Client: The target is the ribonuclease P protein component of Thermoanaerobacter pseudethanolicus: MRRKIVKIKKSYEFKKVYSNGKSVANQFVVMYYMENNLGFNRVGYSVSKKIGKSVVRNRVRRLLHESFRLLDIEIKTGFDIIFVARGKIVEADFHTLKNSMRKLIMKTPLYAGNEK

The starting minibinder is: DTEKVEALFEEYFEYLKKGILTKENLLEMAKKVAEIQPKAAKMLMELIEKYSGETANSIFLRFEGLYWFQDDLEKEAAEQ

Here is the predicted structure of the unmutated complex.
């Protein structure tokens, strides 16, 4: 079954994670994460105006969302997670970005194992 | 102009990737940023002080996240 996603929408919630959370990065994406005490995960996608025009940013945002939603790993609950696009992301396709996200998550306490 | 600041983020991100980013590198970055955007340099210096118990990598990534978040807010406000 595909992962259900609760989105982070409020600006102050993004800022709170950047200010208080932990992070890992590669050339495509930075992942910030922080415990939230809600019993479920929330996910935010941040695509700065530096990435490009609206059409490009919307494509990148969709790519981040779909890559995360379809990850083949188990993720622990109770975290706010933000994926921030880095410039090279415009060169990535779905499979590249999905693999990139998987590798980042596996370096952190978010990783709970592989999906069967 | 944010292109010059982006170039600095990419320069110091290479240090992060190589595992050689230091807090001295962040101070050097702050000096270079100050020549472009004094307010952004002030932000970086404040982060270095406030999060002095963290690694250089952690402080750098906080700066990158907060900088581009704030930059988007300012550009959005200017468009209105």
């Amino acid at each position: 079954m595909r992962r259900k996603i609760v989105k982070i929408k409020k600006s102050y919630e993004f800022k709170k994670v950047y200010s208080n959370g932990k992070s890992v990065a590669n050339q495509f994406v930075v992942m910030y994460y922080m415990e939230n005490n809600l019993g479920f995960n929330r996910v935010g996608y941040s695509v700065s105006k530096k990435i490009g025009k609206s059409v490009v940013r919307n494509r990148v945002r969709r790519l981040l969302h779909e890559s995360f939603r379809l990850l083949d790993i188990e993720i622990k609950t109770g975290f706010d997670i933000i994926f921030v696009a880095r410039g090279k992301i415009v060169e990535a396709d779905f499979h590249t970005l999905k693999n990139s996200m998987r590798k980042l998550i596996m370096k952190t306490p978010l990783y709970a194992g592989n999906e069967k | 102009d944010t292109e010059k600041v982006e170039a600095l983020f990419e320069e110091y991100f290479e240090y992060l990737k190589k595992g050689i980013l230091t807090k001295e590198n962040l101070l050097e970055m702050a000096k270079k940023v100050a020549e472009i955007q004094p307010k952004a340099a002030k932000m970086l210096m404040e982060l270095i002080e406030k999060y002095s118990g963290e690694t250089a990598n952690s402080i750098f990534l906080r700066f990158e996240g907060l900088y581009w978040f704030q930059d988007d807010l300012e550009k959005e406000a200017a468009e209105q």

How does it sit?

Consultant: These structures and all binding changes are computed from modelled interfaces, not measured. The binder's fourth helix makes most contacts: L61 rests on target S23, A25 and V30, G65's backbone hydrogen-bonds to target Y32, and R62 bonds to the backbone of target Y18, S19 and G21. Binder L66 and F69 meet target Y18, while binder E10 and E64 form salt bridges with target R86.

Client: Does F13Y strengthen or weaken the complex?

Consultant: It is predicted to do neither, so F13 stays. The phenylalanine lies against target A25, N26, Q27 and R86. Tyrosine gives up A25 but hydrogen-bonds to the backbone of N26 and Q27, apparently an even trade.

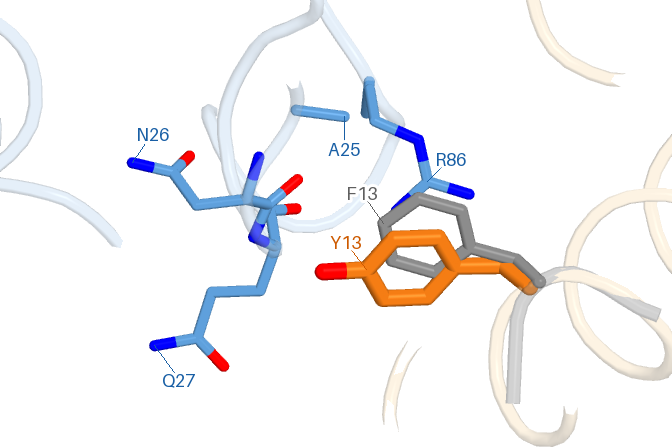
F13Y beside target A25, N26, Q27 and R86, with the old side chain gray, the new orange and target residues blue. Here and below, any dashes link polar atoms that lie close in one sampled model; the discussion ignores those that don't recur across predictions.

Client: Could you tell me if M29L+E64Y+W68K makes this a weaker binder?

Consultant: Not weaker; predicted stronger, in fact, and it becomes the incumbent. Position 64 exchanges its salt bridge for packing against target V30, V84 and R86, plausibly because a ring suits those valines. Binder K68 only grazes target K50, where tryptophan packed, and position 29 has no lasting contact either way. This step cannot divide the credit.

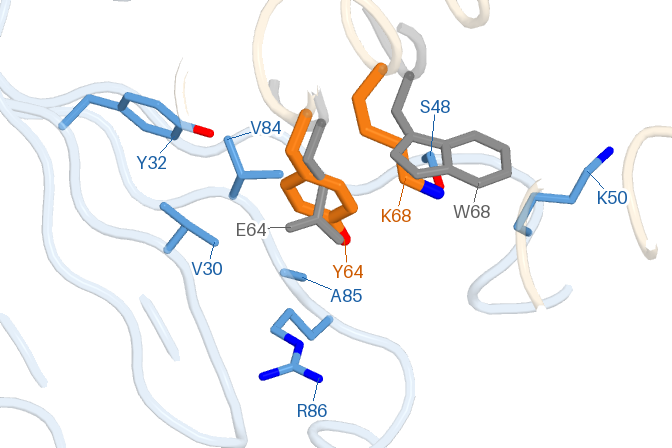
E64Y+W68K among target V30, S48, K50, V84 and R86.

Client: What's the verdict on F13D+R62F+D72L?

Consultant: Unfavourable, with far weaker predicted binding. The incumbent's F13 packs against target V30 and R86, its R62 bonds to the target backbone, and its D72 meets target S48. The variant cannot be placed reliably, so contacts cannot single out a cause.

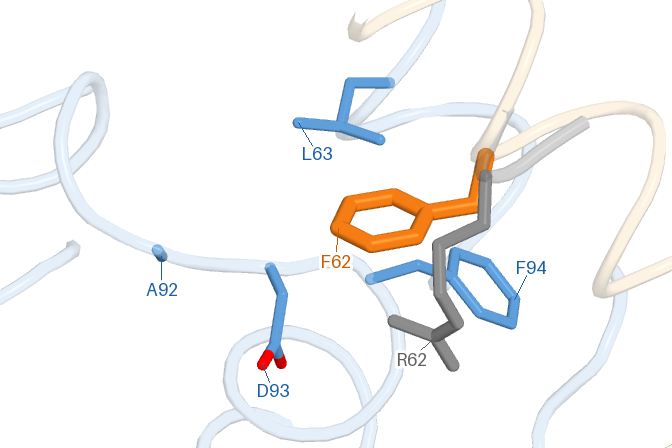
R62F, with the old binder laid onto the new pose, near target L63, A92, D93 and F94.

Client: Would swapping the incumbent for E10W+G65L+K68N improve our hit?

Consultant: No, a large predicted setback, with no dependable pose. The substitutions remove the acid paired with target R86 and add bulk where glycine approaches target Y32. Crowding there is plausible, but unproven.

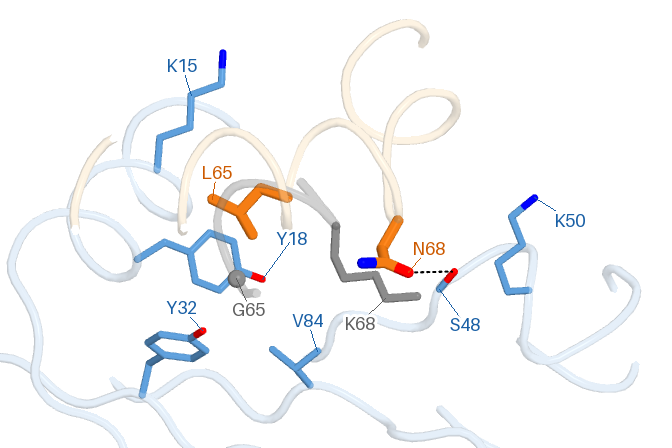
G65L+K68N with target Y18, Y32, S48, K50 and V84.

Client: Does R62Q+G65F+L73S strengthen or weaken the complex?

Consultant: Weakens it greatly, by prediction, and its placement is uncertain. Binder L73 only brushes target S11, so I suspect the loss of arginine's backbone bonds or the ring replacing glycine, though neither is isolated here.

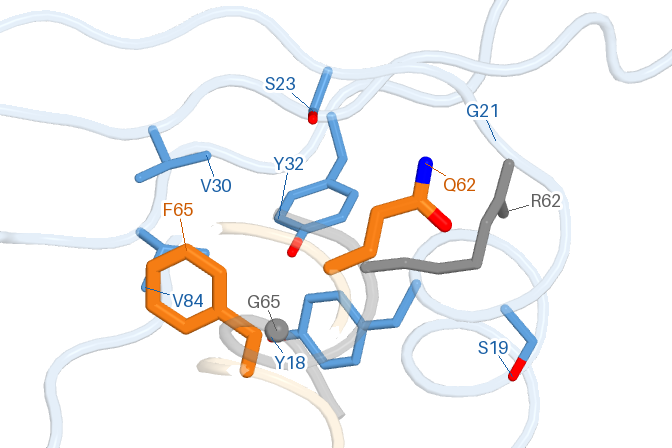
R62Q+G65F with target Y18, S19, G21, V30 and Y32.

Client: I wonder whether R62T+F69Y makes this a weaker binder.

Consultant: Yes, slightly weaker as modelled. Threonine hardly reaches target Y18 and S19, losing arginine's hydrogen bonds. Tyrosine gains a bond to target S11 but loses phenylalanine's contact with target F14, and binder Y64 loses target V84 and R86. Either substitution could be responsible.

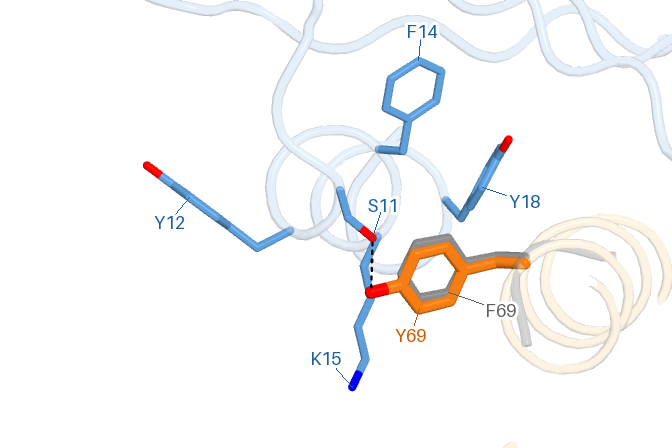
F69Y beside target S11, F14, K15 and Y18.

Client: What's the verdict on L66I?

Consultant: Unfavourable, with weaker computed binding, so the incumbent stands. Both side chains pack against target Y18. Elsewhere, binder E79 loses its salt bridge to target K49 while new hydrogen bonds appear, so the contacts offer no clear explanation.

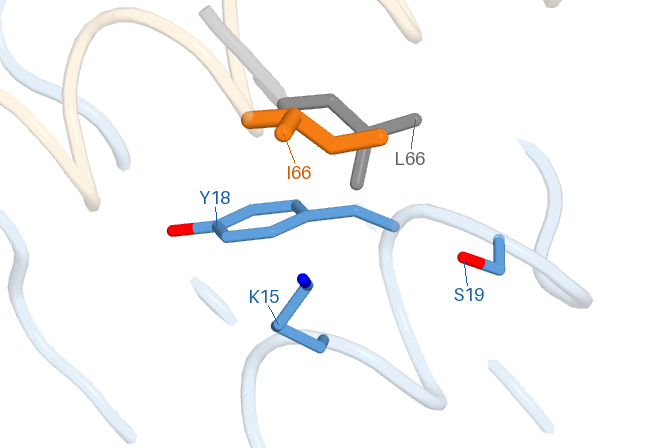
L66I beside target K15, Y18 and S19.

Client: Would swapping the incumbent for the K68W variant improve our hit?

Consultant: Yes, a predicted improvement, and it carries forward. Lysine merely skims target S48, K50 and V84; the restored tryptophan packs against S48 and K50, and binder Y64 gains a hydrogen bond to that K50. A broad ring probably suits this basic patch better than another positive charge. That points to M29L+E64Y for the earlier gain.

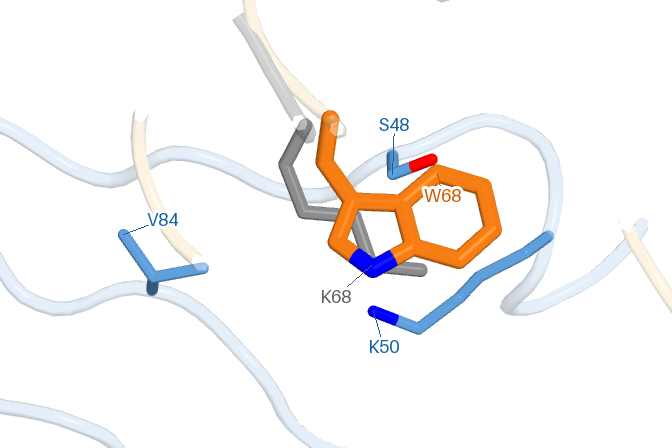
K68W beside target S48, K50 and V84.

Client: With W68 back, does L66I strengthen or weaken the complex?

Consultant: Neither, by prediction, so L66 stays. Isoleucine again keeps the contact with target Y18, and binder D72 gains a bond to target K49's backbone. The substitution's cost seems to depend on its surroundings.

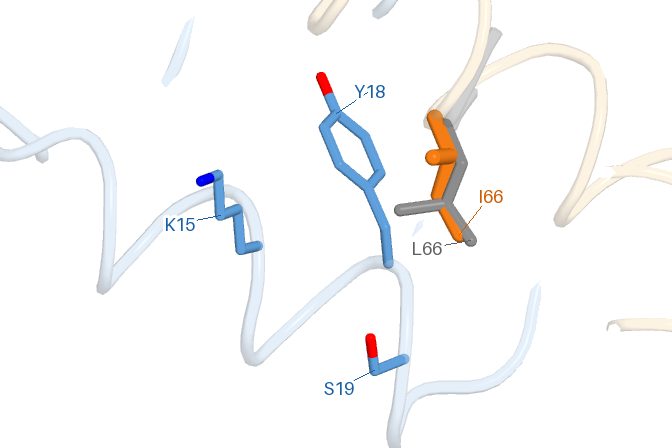
L66I in the W68 binder, with target K15, Y18 and S19.

Client: Might you tell me if R62K+F69L makes this a weaker binder?

Consultant: Not weaker, just equivalent as modelled, and the incumbent stays. Of arginine's backbone bonds, lysine keeps the one to target S19. Leucine covers target S11, F14, K15 and Y18 as phenylalanine does, suggesting this patch accepts hydrophobic bulk without a ring.

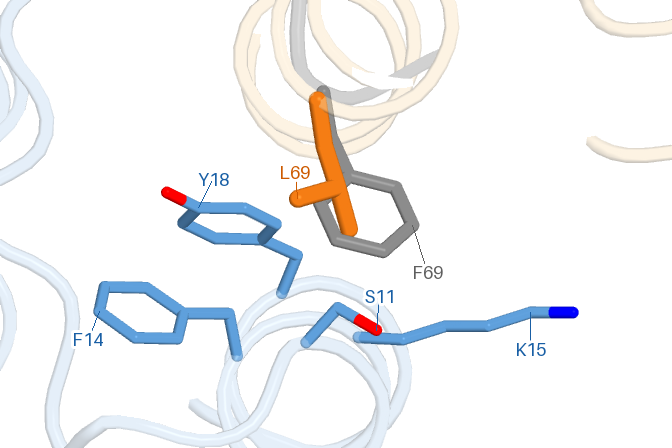
F69L against target S11, F14, K15 and Y18.

Client: What's the verdict on L61S?

Consultant: Unfavourable, with far weaker binding predicted. Leucine lies across target S23, V24, A25 and V30. Serine keeps the backbone bond to target Y32 and adds a hydrogen bond to S23, but loses the packing. A small polar group probably leaves this largely hydrophobic strand surface poorly covered.

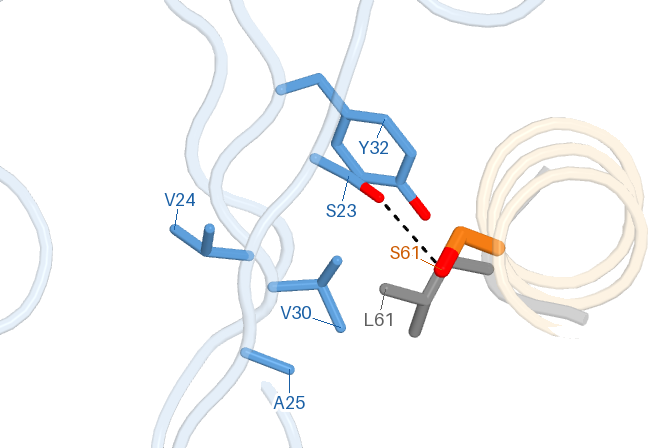
L61S beside target S23, V24, A25, V30 and Y32.

Client: Would swapping the incumbent for E10Q improve our hit?

Consultant: No, it's predicted to be a lateral change, and E10 stays. The salt bridge to target R86 becomes a hydrogen bond, so a neutral polar partner appears sufficient.

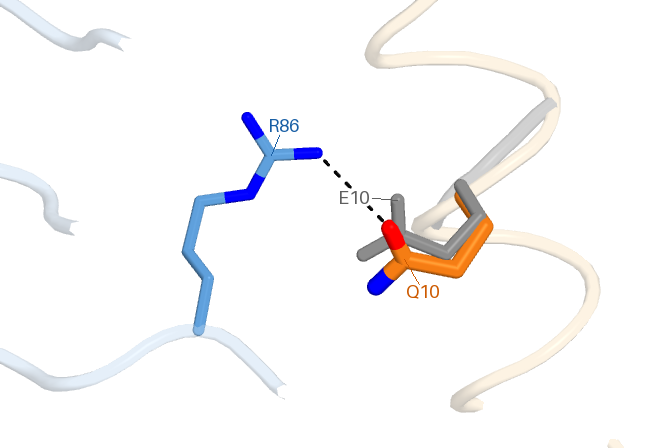
E10Q beside target R86.

Client: Does R62E strengthen or weaken the complex?

Consultant: Weakens it greatly in the prediction. Glutamate rests against target Y18 and S19, but arginine's backbone bonds all disappear. The likely reason is that backbone carbonyls need a hydrogen-bond donor, which glutamate's side chain lacks.

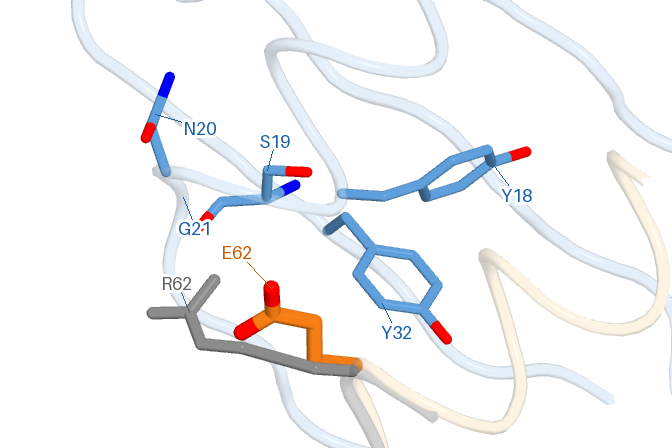
R62E beside target Y18, S19, N20 and G21.

Client: Could you tell me whether D71V+K75E makes this a weaker binder?

Consultant: Not weaker; expected to be stronger, in fact, and it becomes the incumbent. Position 71 goes from no lasting contact to brushing target K49, while position 75 goes from packing against it to a light touch. Binder T2 gains contact with that lysine, and binder E79 loses its salt bridge. Removing a positive charge near K49 may help, but the contacts explain little and neither substitution is isolated.

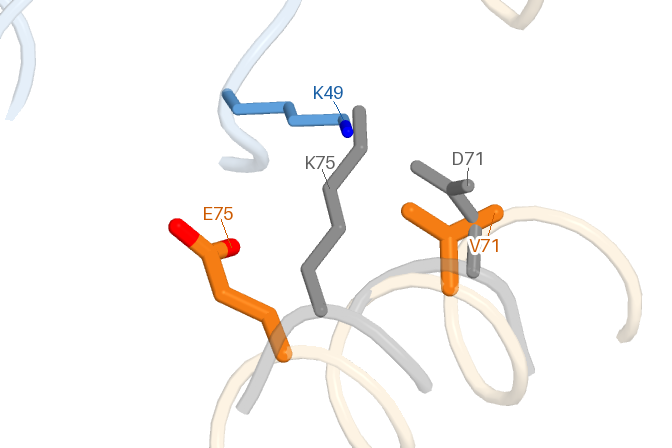
D71V+K75E beside target K49.

Client: Which design is best overall?

Consultant: The one carrying M29L+E64Y+D71V+K75E, predicted to bind far better than the start, with a confidently modelled interface: DTEKVEALFEEYFEYLKKGILTKENLLELAKKVAEIQPKAAKMLMELIEKYSGETANSIFLRFYGLYWFQVDLEEEAAEQ

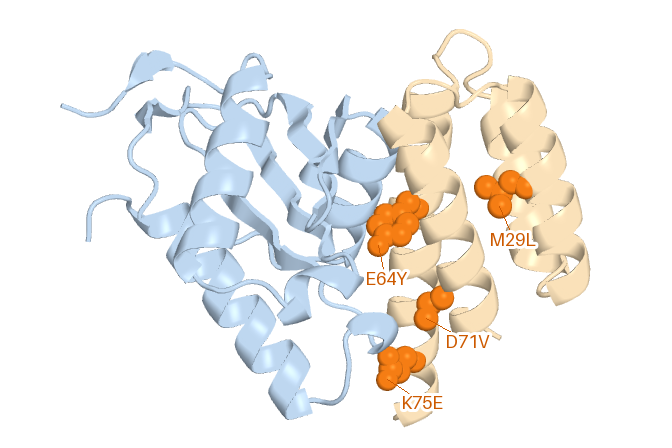
The final complex, target pale blue and binder pale orange, with side chains that differ from the start as orange spheres.

Client: So what does this target want from a binder?

Consultant: The predictions favour hydrophobic L61 on the target's strands, a long, positive hydrogen-bond donor at 62 for the backbone around target S19, and tryptophan at 68 against target S48 and K50. Combined substitutions suggest, less firmly, tyrosine at 64, glycine at 65, phenylalanine or leucine at 69, and V71 with E75 near target K49. Binder position 10 tolerates glutamine and 13 tyrosine, while leucine is the safer choice at 66. Avoid a small polar residue at 61, an acid at 62, lysine at 68 and, probably, bulk at 65.